# Minibinder substitutions against fatty acid-binding protein homolog 5

The target is fatty acid-binding protein homolog 5 from Caenorhabditis elegans.

Target sequence: MSAEQFVGRWKLVESENFEDYLKEVGVGLLLRKAACAAKPTLEIKVNGNKWHVNQLSTFKNTTLEFTLGVEFDETTPDGRQFKSTITIEDGKVVHVQKRIKDSDHDSVITRWFEGEKLITTLQSGSVISRRAYIRE

Starting binder: SLERRRTVAEARRLLRRAQRMRAATGNQDDKRQLKDFITMFRGLLANGTVFQLKFLSRVAKEVLRKIAQ

A model of the two together, with the target as the first chain:
Amino acid sequence: MSAEQFVGRWKLVESENFEDYLKEVGVGLLLRKAACAAKPTLEIKVNGNKWHVNQLSTFKNTTLEFTLGVEFDETTPDGRQFKSTITIEDGKVVHVQKRIKDSDHDSVITRWFEGEKLITTLQSGSVISRRAYIRE
Amino acid sequence: SLERRRTVAEARRLLRRAQRMRAATGNQDDKRQLKDFITMFRGLLANGTVFQLKFLSRVAKEVLRKIAQ
Repeated sequence: MSAEQFVGRWKLVESENFEDYLKEVGVGLLLRKAACAAKPTLEIKVNGNKWHVNQLSTFKNTTLEFTLGVEFDETTPDGRQFKSTITIEDGKVVHVQKRIKDSDHDSVITRWFEGEKLITTLQSGSVISRRAYIRE
Repeated sequence: SLERRRTVAEARRLLRRAQRMRAATGNQDDKRQLKDFITMFRGLLANGTVFQLKFLSRVAKEVLRKIAQ
């Protein structure tokens, strides 16, 4: 798997159990419902080990800029803060979010391809969400 | 524009409804959810686009209905 395969713009077309994941990680009711109603676009740019991942939605835009294997500070759209590291493991992009506050929850986001679909899983504790994107 | 004024007016009505619901409820989970709602809507009224306000107003009507149950 080449990192260049991720480059481009990706539109959400499938989402399973996402509201339960958001509830598990402590996202409030209004933002949970808004996030589930939204169909975001991911825009991914890669230059060597440096990545830019933009999530574009009409109510919240976020940008992650990181180097693979290098821990960075992350703030999620709902305001949770993490020490995060993103690596490639066994052909999958693995995004580990380590909580800063003890009252927050650790989370792992994993991305890989199944055919033309960019598959994303989000897991916190025993709660797993699966989402799929297609190229725009 | 007329569309913007109508959208802002609707969002303000939803905000006032949420404020009244928060003041009236004795349920602590509802108070917390309504506080989060109020904070979000104030931010959107200050800095949001018409489309953001329309989108979240539609979602907010459902949210307030669920809390009122």

All structures and binding outcomes here come from computation, not experiment.

## Helices 2 and 3 around target residues 28 to 34

The first mutant puts D36L into binder helix 2, and it ranks worse than the start. The aspartate only grazes target G28, and with leucine the binder cannot be placed reliably. That marginal contact does not explain the loss. The start remains the current lead.

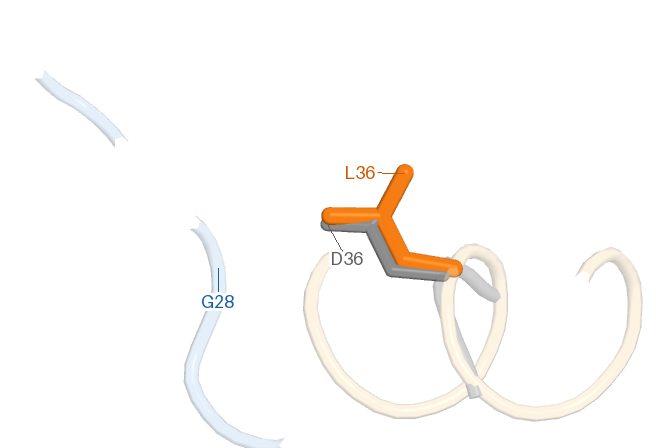
D36L overlaid on the earlier pose near target G28, with the old side chain gray, the new one orange and the target blue. Here and below, any dashes link polar atoms that lie close in one sampled model; some don't hold up in repeat predictions, and the text doesn't count them.

F41L/I67M is predicted to bind far more weakly. Binder F41 in helix 2 rests on target L30, and binder I67 in helix 3 on target L29, but the mutant has no dependable pose. Both replacements are hydrophobic, so size or shape may be the problem, though neither can be singled out.

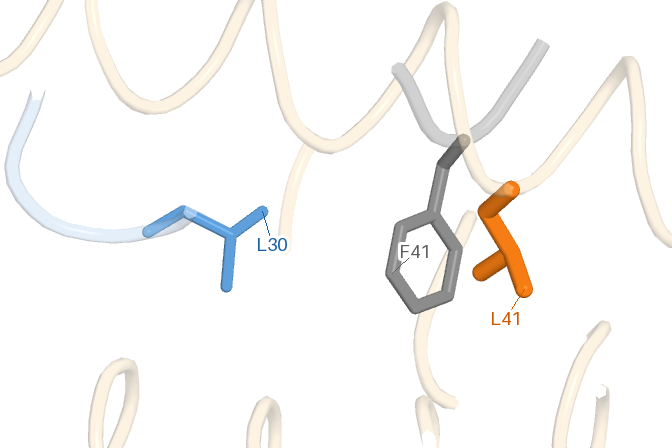
F41L beside target L30.

With Q33F/F41D/V59D, the modelled interface deteriorates sharply. The original side chains meet target L29, L30 and K33/A34, respectively, and the mutant's placement is uncertain. Burying aspartate against nonpolar atoms strips it of water with little in return, a plausible cost at binder positions 41 and 59. Q33F may also contribute.

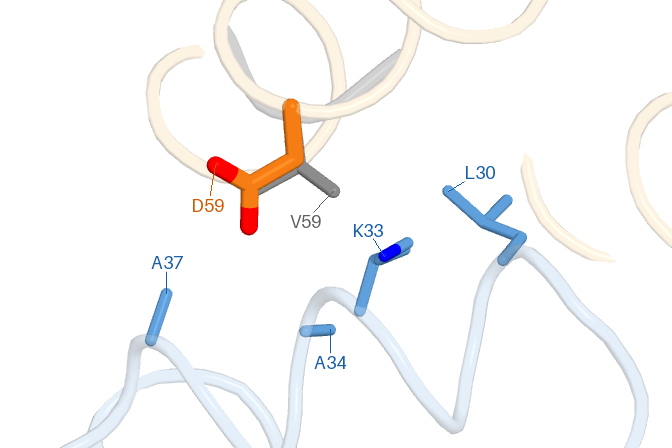
V59D overlaid on the earlier pose, with target L30, K33, A34 and A37.

F41V/I67T ranks far worse than the current lead. Smaller side chains replace those touching target L30 and L29, and no clear binding mode emerges. Lost hydrophobic bulk could be responsible, as could the modest helix propensity of valine and threonine. Each mutant lacking binder F41 has fared badly, but each carries other substitutions too.

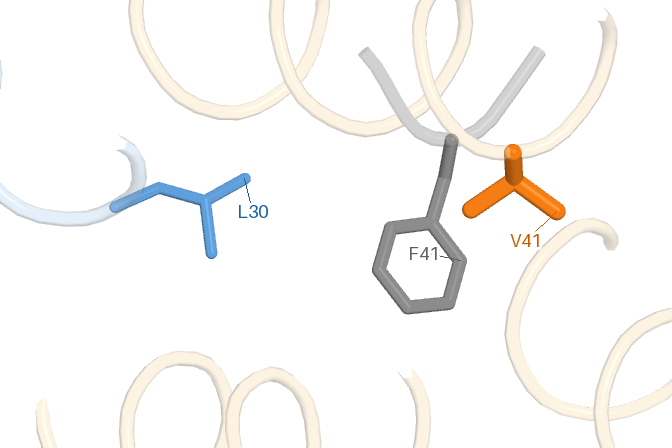
F41V next to target L30.

## The phenylalanines facing target L30 and F59

F55R, in helix 3, is predicted to be severely damaging. The phenylalanine lies across target A34, A37, A38 and F59, whereas the arginine mutant finds no convincing pose. This nonpolar patch probably offers nothing to compensate for burying a charge.

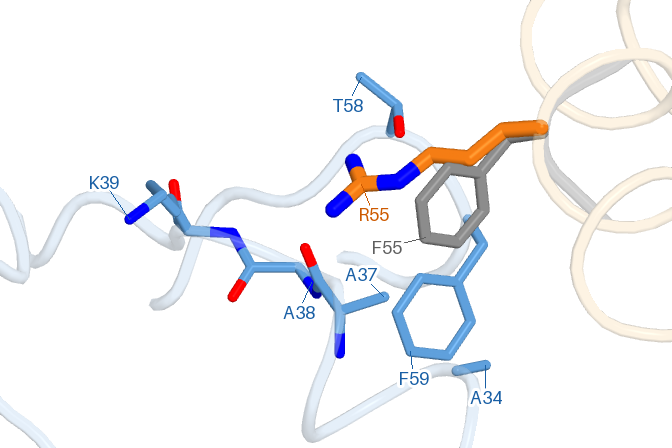
F55R overlaid on the earlier pose, with target A34, A37, A38, K39, T58 and F59.

With F37M in helix 2, the modelled interface improves. Methionine keeps the contact with target L30, while binder Q33 gains packing against target G28 and hydrogen bonds to the backbone of target L29 and L30. Binder F41 leaves target L30, so that contact is dispensable here. The flexible methionine may let the helix settle where the glutamine can reach the backbone. This mutant becomes the current lead.

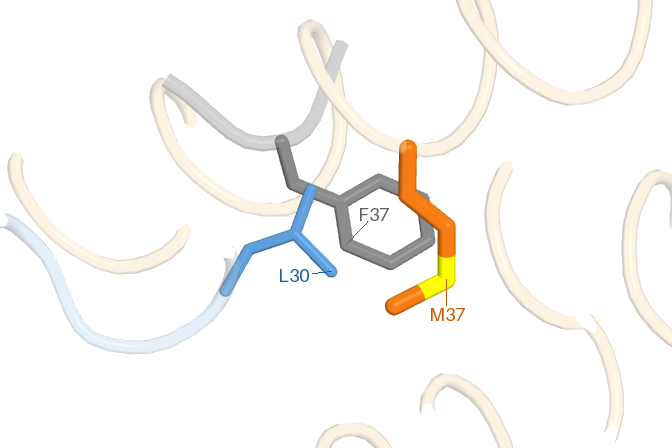
F37M beside target L30.

F55Y/E62D is predicted to bind much more weakly. In the current lead, binder F55 covers target A37, A38, T58 and F59, and binder E62 forms a salt bridge with target K33. The mutant cannot be positioned with confidence. Tyrosine may bury an unpaired hydroxyl, the shorter aspartate may fall short of the lysine, or both.

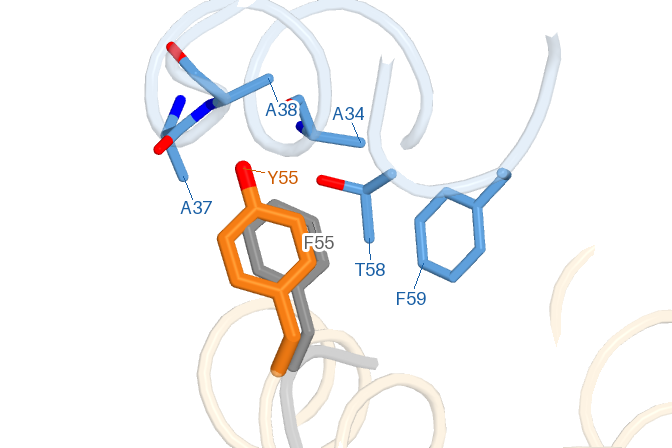
F55Y overlaid on the earlier pose, with target A34, A37, A38, T58 and F59.

## Along target L29, L30, L31 and K33

F51K/V63L, both in helix 3, is predicted to be advantageous. Binder position 51 gives up a faint contact with target T58, and leucine at 63 only brushes target L29 and L30, where valine sat against both and against target K33.

These local changes do not explain the gain, but the whole binder shifts. Binder D36 now meets target L31, binder M40 trades target F59 for A34, and binder Q52 hydrogen-bonds to target T58. Meanwhile, binder Q33 loses its packing on target L29 and its bond to the target L30 backbone. The benefit may come from this rearrangement, and both substitutions are carried forward.

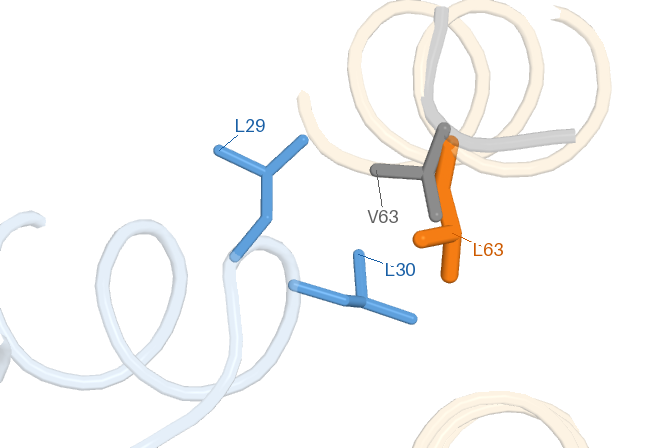
V63L with target L29 and L30, the old binder overlaid on the new pose.

D36L/L63V/K66F is predicted to bind far more tightly and becomes the current lead. Binder L36 reaches target L30 as well as L31, and the restored V63 again nestles against target L29, L30 and K33. Binder F66 lies against target K33, replacing a lysine that only skimmed target L29.

The pose moves again. Binder Q33 recovers its lost contacts and binder F55 gains target A34, while binder M40, L44 and Q52 lose their links to target A34, F59 and T58, respectively. Better coverage of the target leucines and one less positive charge near target K33 are plausible reasons, but the credit cannot be divided. D36L alone ranked worse in the starting binder, so its effect may depend on its neighbours and the pose.

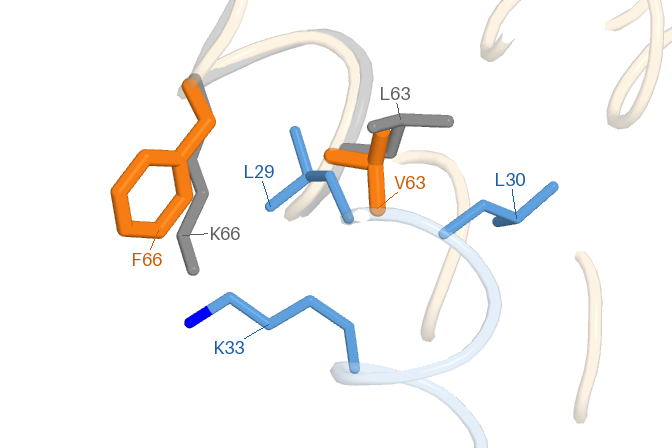
L63V/K66F with target L29, L30 and K33, the old binder overlaid on the new pose.

## The patch at target F59 and the backbone at target L29

F55L is predicted to be tolerated, ranking about level with the current lead, which stays in place. Leucine keeps target T58 and F59 but no longer reaches target A34, A37 or A38. Neighbours may compensate: binder L44 and L56 pick up target F59, and binder Q52 hydrogen-bonds to the target T58 backbone.

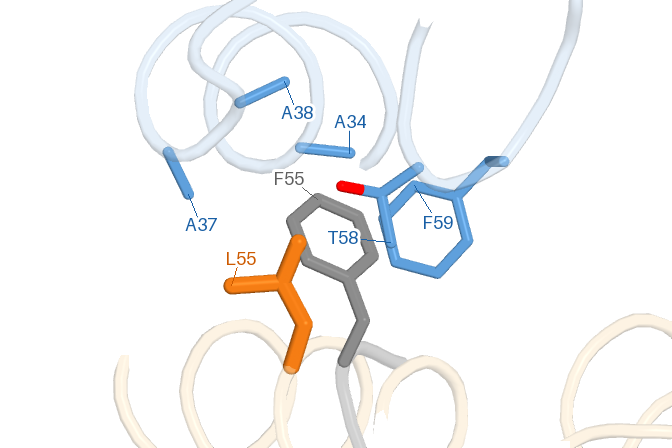
F55L with target A34, A37, A38, T58 and F59.

Q33I/M40W/F55I ranks worse. Binder I33 still touches target L29, but its side chain cannot make glutamine's hydrogen bonds. Binder W40 adds target L31 and A34 to the methionine's contacts, and binder I55 retreats to target T58 and F59, where binder L44 and Q52 gain contacts. Since leucine tolerates a similar retreat, the lost bonds at position 33 are a reasonable suspect, although tryptophan's bulk or isoleucine's branching could also matter.

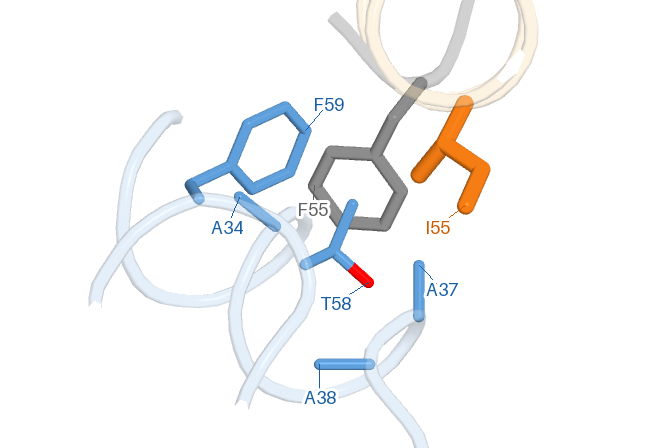
F55I with target A34, A37, A38, T58 and F59.

With Q33W/L36I, the modelled interface deteriorates greatly. In the current lead these positions together span target G28 to L31, and the mutant has no trustworthy pose. Tryptophan probably cannot reproduce glutamine's fit against the backbone, and isoleucine may suit the target leucines less well.

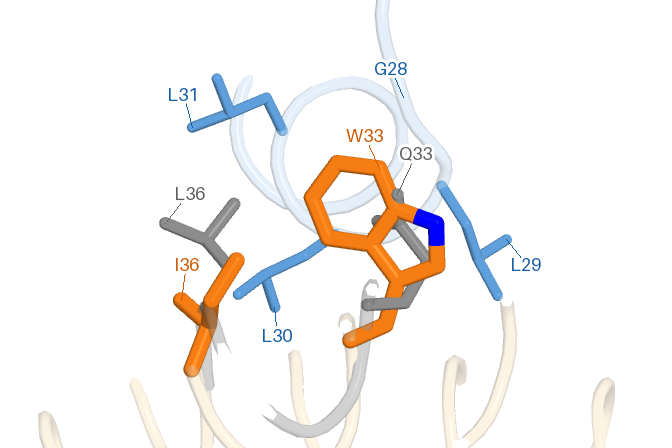
Q33W/L36I with target G28, L29, L30 and L31.

## Helix 3, from target L29 to F59

A24E/F66E ranks about the same as the current lead and is not kept. Binder position 24, in helix 1, makes no lasting target contact in either form. Binder E66 touches target L29 and forms a salt bridge with target K33, which may offset the lost packing of the ring against that lysine.

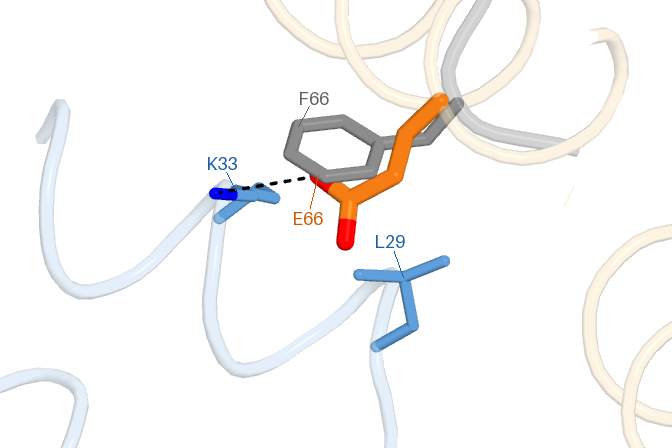
F66E with target L29 and K33.

F55E/V63S is predicted to be highly damaging. Binder E55 keeps target T58 and F59 but loses the alanines, and binder S63 keeps only target L29. New contacts from binder Q52 and L56 do not rescue the mutant. Leucine at 55 touches the same residues as glutamate without penalty, which points to the charge, the lost valine packing, or both.

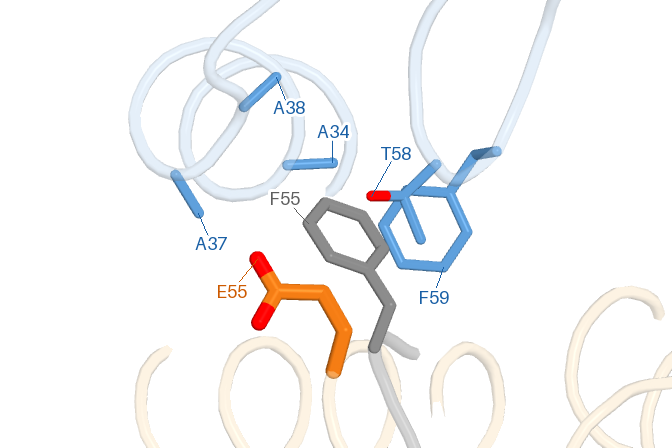
F55E with target A34, A37, A38, T58 and F59.

A9R/F66H leaves predicted binding essentially unchanged, and the current lead stands. Neither residue at binder position 9, in helix 1, engages the target consistently. Binder H66 rests on target L29 instead of K33, suggesting that this position can contribute in several ways.

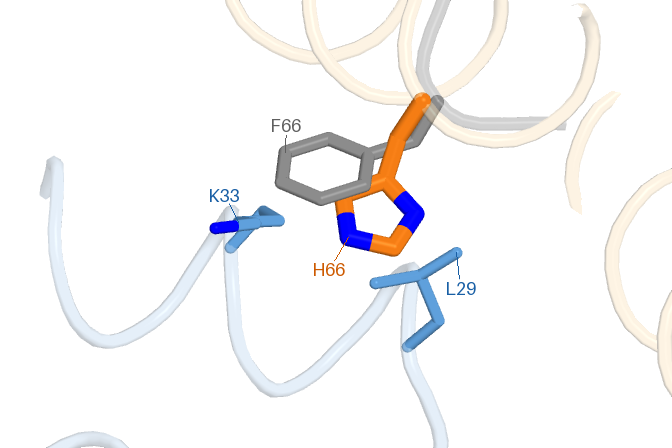
F66H with target L29 and K33.

F55M is predicted to be tolerated, with no clear gain, and is not carried forward. Methionine retains target A37, A38, T58 and F59, losing only A34, and binder L44, Q52 and L56 gain the same contacts as with leucine. An aromatic ring appears unnecessary if a suitable nonpolar chain takes its place.

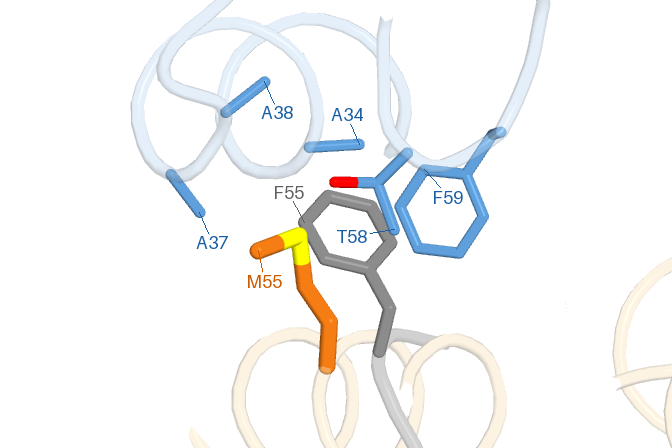
F55M with target A34, A37, A38, T58 and F59.

## The interface as a whole

The best design overall is the start plus D36L/F37M/F51K/K66F. It ranks far better than the start, and its interface is predicted with confidence.

Final binder: SLERRRTVAEARRLLRRAQRMRAATGNQDDKRQLKLMITMFRGLLANGTVKQLKFLSRVAKEVLRFIAQ

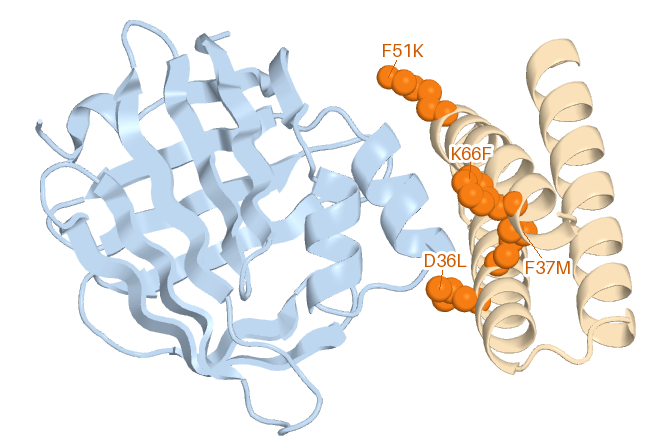
The whole final complex, with the target pale blue, the binder pale orange and side chains that differ from the start as orange spheres.

The predictions favor a largely nonpolar face on binder helices 2 and 3. Binder L36, M37, M40, V63 and I67 surround target L29 to L31, and binder V59 covers target K33 and A34. At binder position 55, facing the target alanines, T58 and F59, phenylalanine, leucine and methionine rank alike.

The favored polar residues have specific partners: binder Q33 bonds to the backbone of target L29 and L30, and binder E62 pairs with target K33. Nearby, binder position 66 accepts phenylalanine, glutamate or histidine.

The clearest thing to avoid is arginine at binder position 55. Combined mutants also argue, less directly, against glutamate or tyrosine there, polar residues at 59 and 63, hydrophobic replacements for Q33, and smaller residues in place of F41.